# A nanobody against an N-acetyltransferase domain: reading the interface residue by residue

The surface this binder covers is a patchwork: a helix rich in acidic and polar side chains, an edge strand near the start of the chain, and a small patch where a serine sits beside a phenylalanine. It belongs to an N-acetyltransferase domain-containing protein from Peptostreptococcaceae, and the sequence shown may be one domain of it. The binder is a nanobody, a single antibody domain that reaches its target mostly through three loops, the CDRs. All structures and binding effects described here are computed predictions; none has been measured.

Target sequence: MEHIIKRYDVLDADGLSNMMREFYSTPGVLHKIDDSNIKSTIALLNQKSPFAEAFILKMDSNMVGYVLLAFTYSNEAGGSVVWIEEIYIKKEYRNRRLSNELLDYVIQEYPNTARFRIDMVKDNVESMALFSSFGFEELKYLQFIKER

Starting binder sequence: QVQLQESGGGLVQPGGSLRLSCAASGLISSIRAMGWFRQAPGKEREFVAMIYLSGSYPDYADSVKGRFTISRDNGKNTVYLQMDSLKPEDTAVYYCAAKLYIRLNPGIYVVKDSWGQGTQVTVSS

Predicted complex (target, then binder):
């Protein structure tokens, strides 16, 4: 089975935006997303910001999935950190191990990173199984946020 | 180009064990995952197990979890499938598979599957 993993470019904007809307409609997220947030993220990607990157999975010219990354530095980790913000495969393409392929691609694309991170809801058994199979472990800090 | 050669198939009684192996040769630097699929007569080829270069633990189909173990020989580009507690429904041709990442352009990769010729596993009932 042949398919393509490619770096996001501006021609992918509409397709990625649609997949983001689908992702935030799944039970795997805690909050709904405003369309203005999606537009801001697309603008950030179009500017080629060092803070974010996206990769698109295509099959027969159809967009079937994506991964959205964010980049930080961690003194605790001793280097750069790749955050896997979103990883999504369209429902009709699931059960083909495509999430495994995207995750493997990301890990190999950033060989010098000190840490990979993801947040997931507590009862997301499928995501827990996927990431555990790649050696991810629970990081037991509490997370706190302050909205502005 | 990657060539995959399976071995270890055969006839076994229910409850028995077999160990399959698959050696990769050719353009092995493009291999990112190796594993096993199987195809019973009249059925579509189905996933059995896969091990990714960056993965810590293998991925298994639910139907074989706990009974089959995939492993990789470091430095020999060989994967093995230890099949225990075999059942008649495990009867199939077992294909070694490799996932190759082939760079077309900067930032564009084709993920391509390469397949072996298959090895027959028959669990007599």
């Amino acid at each position: 089975m042949e398919h393509i993993i490619k770096r996001y470019d501006v021609l992918d904007a509409d397709g990625l935006s649609n997949m983001m809307r689908e992702f935030y409609s799944t039970p795997g997220v805690l909050h709904k997303i405003d369309d203005s947030n999606i537009k801001s993220t697309i603008a950030l990607l179009n500017q080629k910001s060092p803070f974010a990157e996206a990769f698109i999975l295509k099959m027969d010219s159809n967009m079937v999935g994506y991964v959205l990354l964010a980049f930080t530095y961690s003194n605790e980790a001793g280097g750069s950190v790749v955050w896997i913000e979103e990883i999504y495969i369209k429902k009709e393409y699931r059960n083909r191990r495509l999430s495994n392929e995207l995750l493997d691609y990301v890990i190999q694309e950033y060989p010098n990173t000190a840490r990979f991170r993801i947040d997931m809801v507590k009862d997301n058994v499928e995501s827990m199984a996927l990431f555990s199979s790649f050696g991810f472990e629970e990081l037991k800090y509490l997370q706190f946020i302050k909205e502005r | 180009q990657v060539q995959l050669q399976e071995s270890g198939g055969g006839l076994v009684q229910p409850g028995g064990s077999l160990r399959l192996s698959c050696a990769a040769s050719g353009l092995i630097s493009s291999i990112r995952a190796m594993g096993w699929f199987r195809q019973a007569p009249g059925k579509e080829r189905e996933f059995v197990a896969m091990i990714y270069l960056s993965g810590s633990y293998p991925d298994y189909a639910d139907s074989v979890k706990g009974r089959f173990t995939i492993s990789r020989d470091n430095g020999k580009n060989t994967v093995y499938l230890q099949m225990d507690s075999l059942k008649p429904e495990d009867t199939a041709v077992y294909y070694c598979a490799a996932k190759l990442y082939i760079r077309l352009n900067p930032g564009i990769y084709v993920v391509k599957d390469s397949w072996g010729q298959g090895t027959q596993v028959t669990v007599s009932s």

Residues are numbered sequentially along each chain. On the target, the helix contributes Asn100, Glu101, Asp104, Tyr105, Ile107, Gln108 and Glu109, the strand runs from His3 to Arg7, and the small patch is Ser133, Phe134 and Gly135. In the starting model, the binder's CDR3 pairs backbone to backbone with the strand, while CDR2 lies over the helix and the small patch. Each variant below is compared with the running best, which at first is the starting design.

## CDR3 and CDR1 against the strand and helix

Will p.Tyr109Phe, in the binder's CDR3, let it engage the target more strongly? No, about as strongly, by prediction, so the starting design stays the running best. Tyr109 pairs through its backbone with the target's Ile5 and rests its ring on the target's Tyr105. Phe109 does both. The lost hydroxyl had no modelled hydrogen bond, which probably explains the small effect.

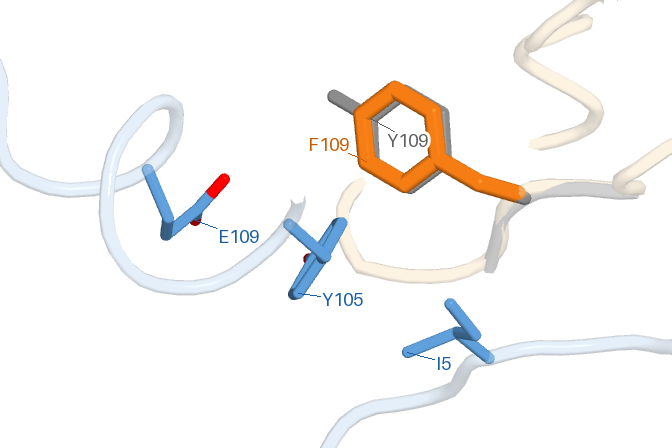
Close-up of p.Tyr109Phe with the target's Ile5, Tyr105 and Glu109; the old side chain is gray, the new one orange and the target's residues blue. These views use one predicted model apiece and draw its polar contacts as dashes; the text counts only contacts that most of the models share.

Does p.Tyr101Phe, also in CDR3, favour or disfavour binding to the target? It is predicted to favour it, by a large margin, and becomes the running best. Tyr101 hydrogen-bonds through its side chain to the target's Asp104 and to the backbone of Glu101, and its ring lies on Tyr105. Phe101 gives up both bonds, keeps Tyr105 and adds contact with Ile5. A plausible reading is that a purely nonpolar ring suits these neighbours better than one carrying a hydroxyl.

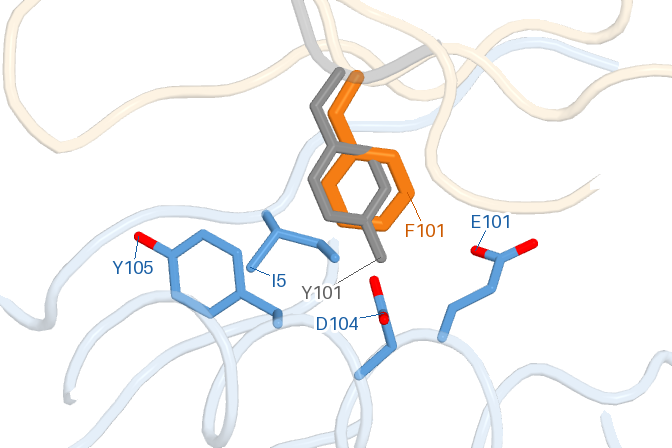
Close-up of p.Tyr101Phe with the target's Ile5, Glu101, Asp104 and Tyr105.

Would p.Arg32Lys, in CDR1, be a gain or a loss for binding to the target? A loss, and a large one, in the predictions; Arg32 stays. Arg32 forms a salt bridge with the target's Asp104 and lies against Gln108. With Lys32, the model no longer settles on a trustworthy arrangement of the two proteins, so there are no new contacts to compare. Lysine is also positively charged, so charge alone cannot explain the drop.

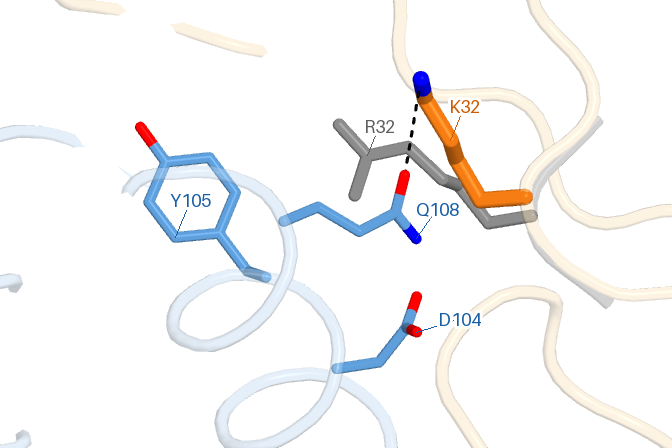
Close-up of p.Arg32Lys with the target's Asp104, Tyr105 and Gln108.

Back at position 109, will p.Tyr109Val let the binder engage the target more strongly? Yes, more strongly, the predictions say, and this variant becomes the running best. Val109 keeps the backbone pairing with the target's Ile5 and the contact with Tyr105, and its side chain now touches Ile5 too. A compact, greasy side chain probably suits Ile5 better than a large ring. Elsewhere, the binder's Ser54 gains a backbone hydrogen bond to Asp104, while Val110 and Lys112 lose their contacts with Glu2.

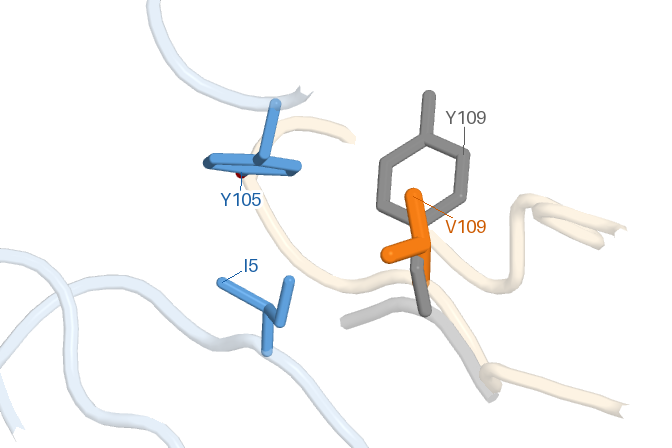
Close-up of p.Tyr109Val with the target's Ile5 and Tyr105.

## CDR2 over the small patch and the helix

Does p.Ser56Pro, in CDR2, favour or disfavour binding to the target? It is predicted to do neither, and Ser56 stays. Ser56 pairs backbone to backbone with the target's Ser133, and its side chain hydrogen-bonds to the backbone of Gly135. Pro56 loses both bonds but rests on Phe134 and Gly135. The new nonpolar contact may offset the lost polar ones.

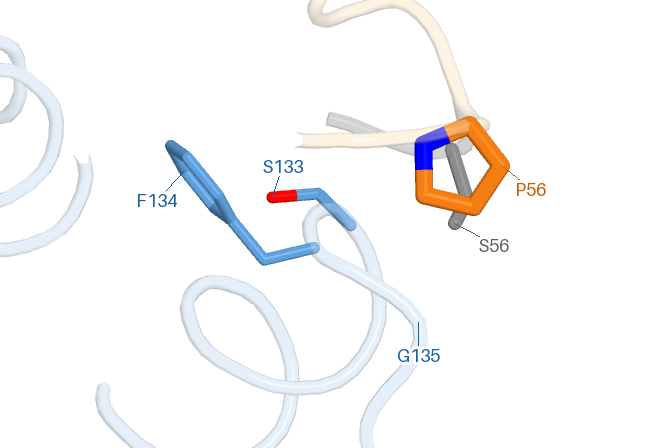
Close-up of p.Ser56Pro with the target's Ser133, Phe134 and Gly135.

Would p.Asp59Glu, near the end of CDR2, be a gain or a loss for binding to the target? Neither one, as modelled, so Asp59 stays. Asp59 forms a salt bridge with the target's Arg97. Glu59 has the same charge and keeps that bridge, while its longer side chain adds hydrogen bonds to Asn100 and Ser133. Against this, the binder's Ser54 loses its contacts with Asp104, which may cancel the benefit.

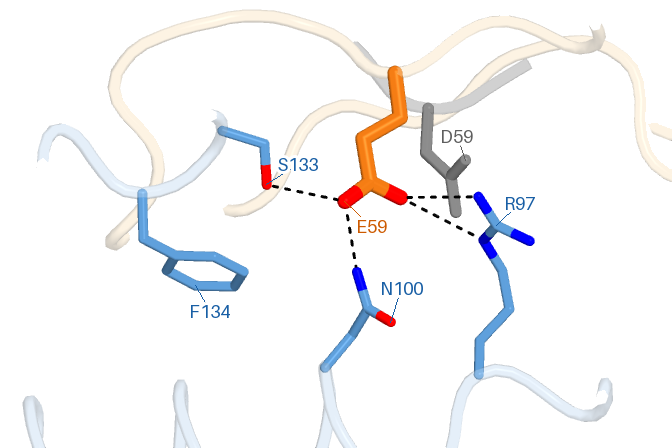
Close-up of p.Asp59Glu with the target's Arg97, Asn100, Ser133 and Phe134.

Will p.Tyr52Trp, in CDR2 above the helix, let the binder engage the target more strongly? Yes, more strongly, by prediction, and it becomes the running best. Tyr52 lies on the target's Asn100 and Phe134. Trp52 covers those two and also reaches Glu101 and Asp104. The larger aromatic surface is the likely reason, since it outweighs a few contacts lost in CDR3, including that of Phe101 with Ile5.

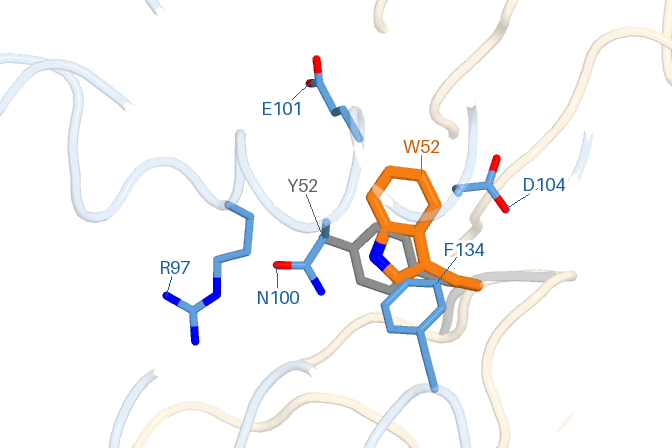
Close-up of p.Tyr52Trp with the target's Arg97, Asn100, Glu101, Asp104 and Phe134.

## The strand and the small patch again

With Trp52 in place, does p.Val109Tyr favour or disfavour binding to the target? It is predicted to disfavour it, so Val109 stays. Tyr109 retains the backbone pairing with the target's Ile5 and the contact with Tyr105, but its side chain no longer touches Ile5. The binder's Arg103 also loses its salt bridge with Glu109. As before, the bulky polar ring seems a poorer partner for Ile5 than valine.

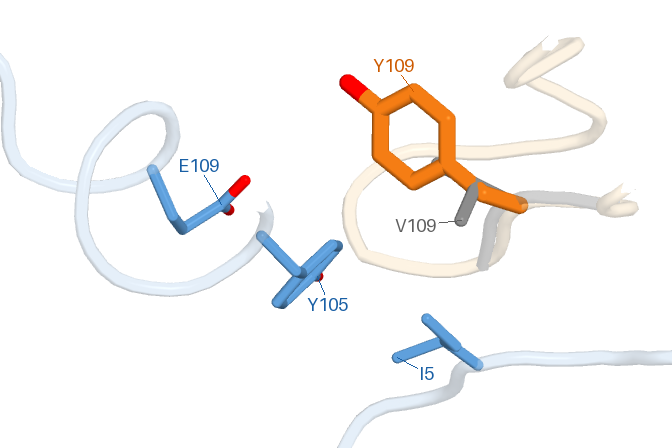
Close-up of p.Val109Tyr with the target's Ile5, Tyr105 and Glu109.

Would p.Gly55Leu, at the tip of CDR2, be a gain or a loss for binding to the target? A loss, according to the predictions, and Gly55 stays. Gly55 has only slight contact with the target's Ser133 and Phe134, whereas Leu55 rests firmly on both. Meanwhile the neighbouring Ser54 loses its backbone hydrogen bond to Asp104 and its packing there. The contacts do not fully explain the result, but added bulk here does not pay for itself.

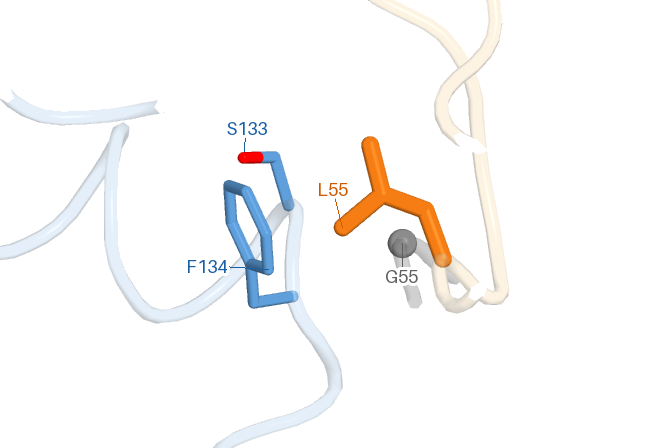
Close-up of p.Gly55Leu with the target's Ser133 and Phe134.

Will p.Ser56Leu let the binder engage the target more strongly? No, about as strongly in the model, and Ser56 is kept. Its backbone pairing with the target's Ser133 survives the change, and Leu56 adds contact with Gly135. Glycine offers little surface to a greasy side chain, which may be why the extra contact brings so little.

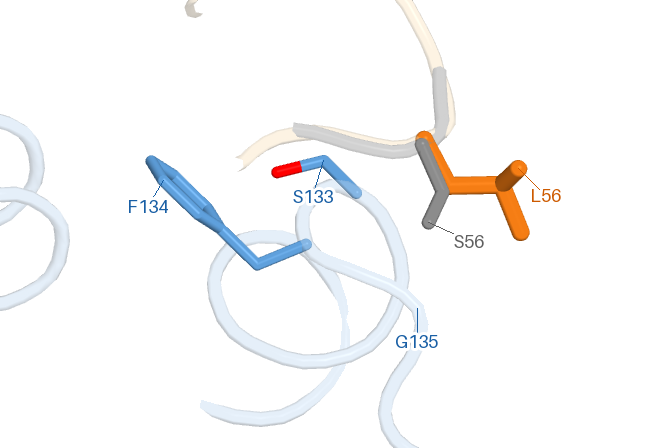
Close-up of p.Ser56Leu with the target's Ser133, Phe134 and Gly135.

Does p.Val109Ile, one carbon larger, favour or disfavour binding to the target? It does neither, by prediction, and Val109 stays. Ile109 keeps everything valine had: the backbone pairing with the target's Ile5 and side-chain contact with Ile5 and Tyr105. The two side chains are so alike that a similar result is unsurprising.

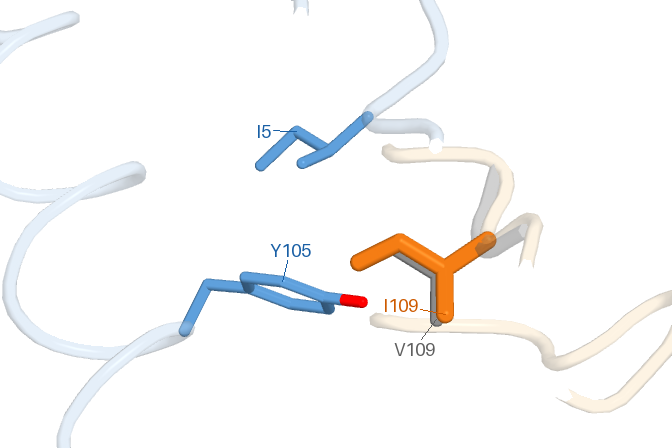
Close-up of p.Val109Ile with the target's Ile5 and Tyr105.

Would p.Ser56Ile be a gain or a loss for binding to the target? Neither one, in the predictions, so Ser56 remains. Ile56 keeps the backbone pairing with the target's Ser133 and touches Gly135, much as leucine does. Ser54 loses its backbone bond to Asp104 and its packing there, yet the predicted binding hardly moves. Position 56 appears tolerant as long as its surroundings hold.

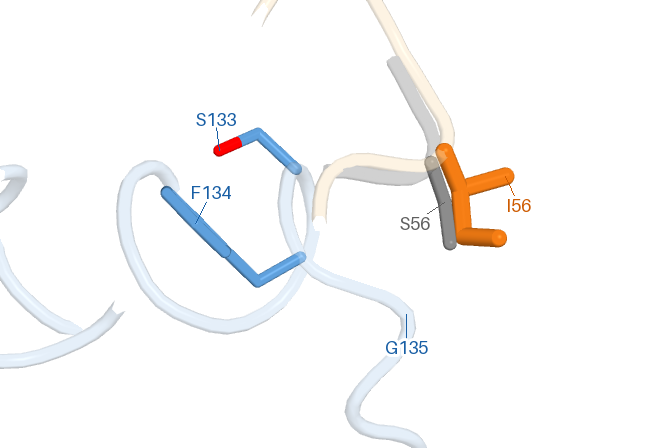
Close-up of p.Ser56Ile with the target's Ser133, Phe134 and Gly135.

## CDR2 beside the acidic helix

Will p.Ser54Ala let the binder engage the target more strongly? No, about as strongly, as computed, and Ser54 stays. Ser54 bonds to the target's Asp104 through both backbone and side chain, and nestles against Asp104, Ile107 and Phe134. Ala54 loses only the side-chain bond. That bond therefore seems to add little.

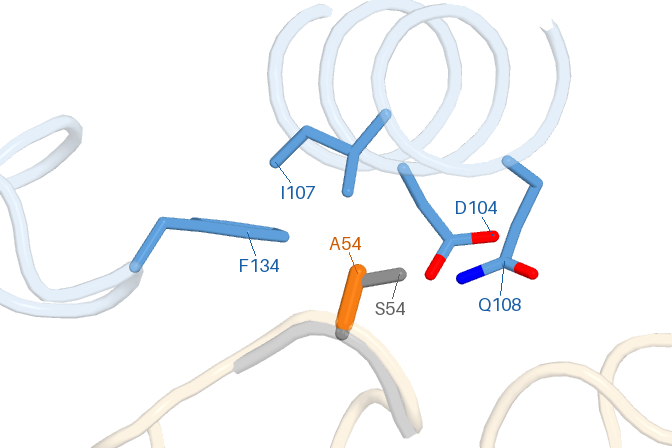
Close-up of p.Ser54Ala with the target's Asp104, Ile107, Gln108 and Phe134.

Does p.Ser54Tyr favour or disfavour binding to the target? It is predicted to disfavour it, and Ser54 is retained. Tyr54 gives up both bonds to the target's Asp104 and the contacts with Asp104, Ile107 and Phe134, touching only Gln108. The large ring is probably too big for a place that serine and alanine fit.

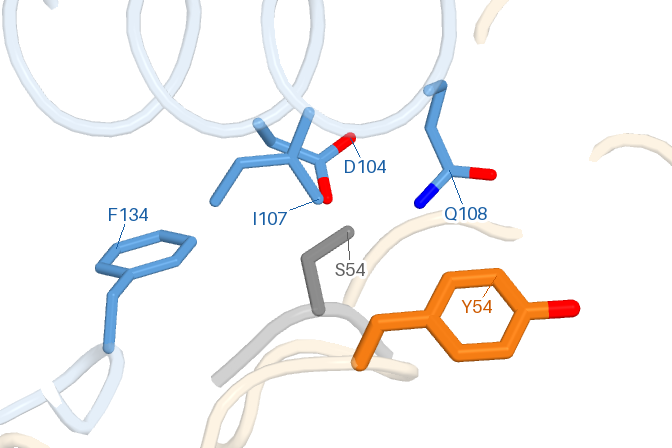
Close-up of p.Ser54Tyr with the target's Asp104, Ile107, Gln108 and Phe134.

Would p.Tyr57Ser, further along CDR2, be a gain or a loss for binding to the target? Neither one, the predictions suggest, so Tyr57 stays. Tyr57 pairs through its backbone with the target's Ser133 and lays its ring on it. Ser57 keeps the pairing but loses the ring contact, while the binder's Ser56 gains a side-chain bond to the backbone of Ser133. The ring seems to matter less than the retained backbone pairing.

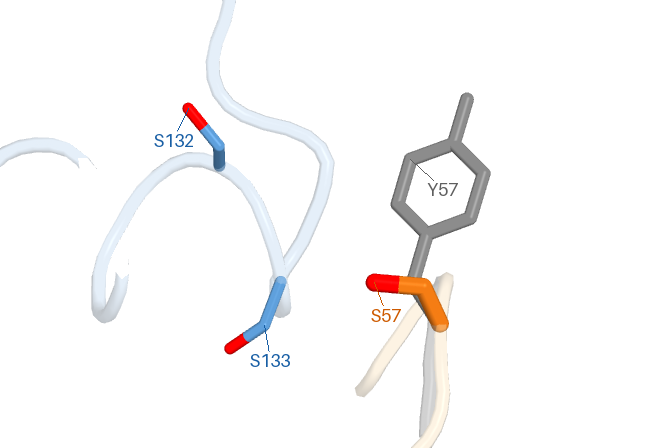
Close-up of p.Tyr57Ser with the target's Ser132 and Ser133.

Will p.Trp52Val let the binder engage the target more strongly? No, less strongly, by prediction, and Trp52 stays. Trp52 spans the target's Asn100, Glu101, Asp104 and Phe134; Val52 reaches only Asp104 and Phe134. Losing the broad aromatic surface is the likely cause, even though Phe101 and Ile108 pick up new contacts in CDR3.

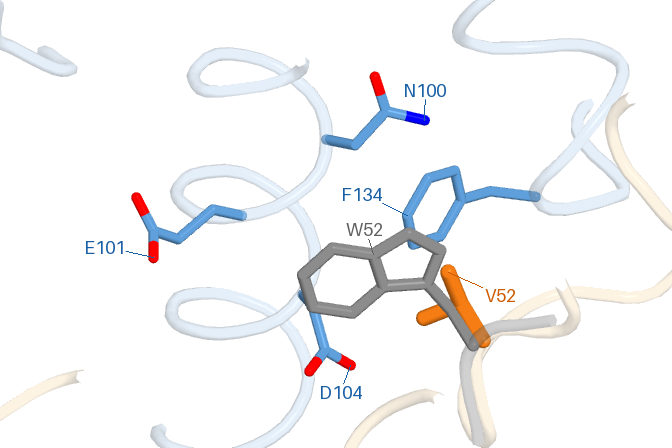
Close-up of p.Trp52Val with the target's Asn100, Glu101, Asp104 and Phe134.

Does p.Ser54Asp favour or disfavour binding to the target? It is predicted to disfavour it, and Ser54 keeps its place. Asp54 hydrogen-bonds to the target's Gln108, but it puts a negative charge close to that of Asp104, and serine's bonds to Asp104 are gone. Repulsion between like charges is the probable reason.

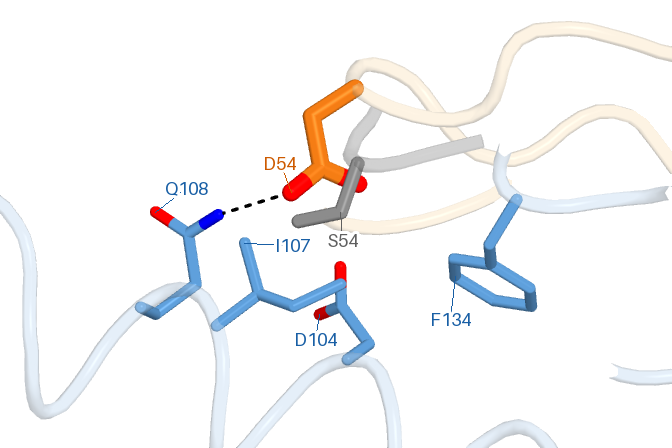
Close-up of p.Ser54Asp with the target's Asp104, Ile107, Gln108 and Phe134.

The overall best is thus the starting design carrying p.Tyr101Phe, p.Tyr109Val and p.Tyr52Trp, and it is predicted to bind far better than the start.

Final binder sequence: QVQLQESGGGLVQPGGSLRLSCAASGLISSIRAMGWFRQAPGKEREFVAMIWLSGSYPDYADSVKGRFTISRDNGKNTVYLQMDSLKPEDTAVYYCAAKLFIRLNPGIVVVKDSWGQGTQVTVSS

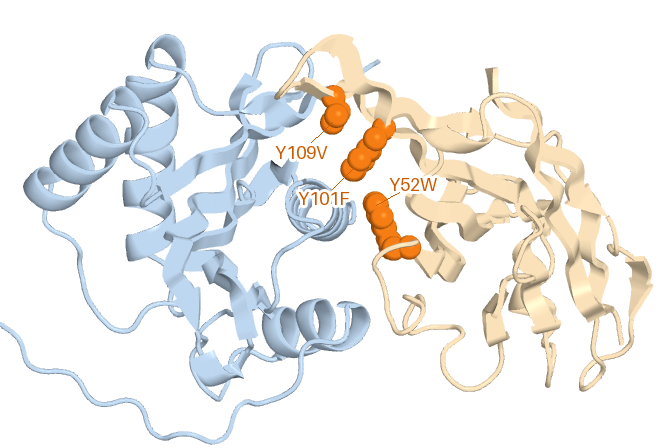
The whole final complex, with the target in pale blue, the binder in pale orange, and the side chains that differ from the start as orange spheres.

## What this target wants from a binder

The predictions favour a broad aromatic side chain at position 52, over the target's Asn100, Glu101, Asp104 and Phe134: tryptophan does better than tyrosine or valine. At 101, beside Tyr105, they favour phenylalanine over tyrosine, even at the cost of two hydrogen bonds. At 109, against Ile5, they favour a compact aliphatic side chain, with valine and isoleucine about equal and tyrosine worse.

Position 54, next to Asp104, calls for something small and uncharged. Serine and alanine do equally well, while tyrosine and aspartate both lose ground. Arginine is strongly favoured over lysine at 32, though the reason is unclear. Glycine is preferred to leucine at 55.

Other positions are forgiving. Position 56 accepts serine, proline, leucine or isoleucine, 57 accepts tyrosine or serine, and 59 accepts either acid facing Arg97. The final model also shows salt bridges from Lys99 to Glu101 and from Arg103 to Glu109, and backbone pairing of Gly107 and Val111 with the strand. These look worth keeping, but no substitution tested them directly.

What the predictions advise against is bulk at 54 or 55, negative charge beside Asp104, and trading a well-placed nonpolar contact for a hydrogen bond merely because the bond can be drawn.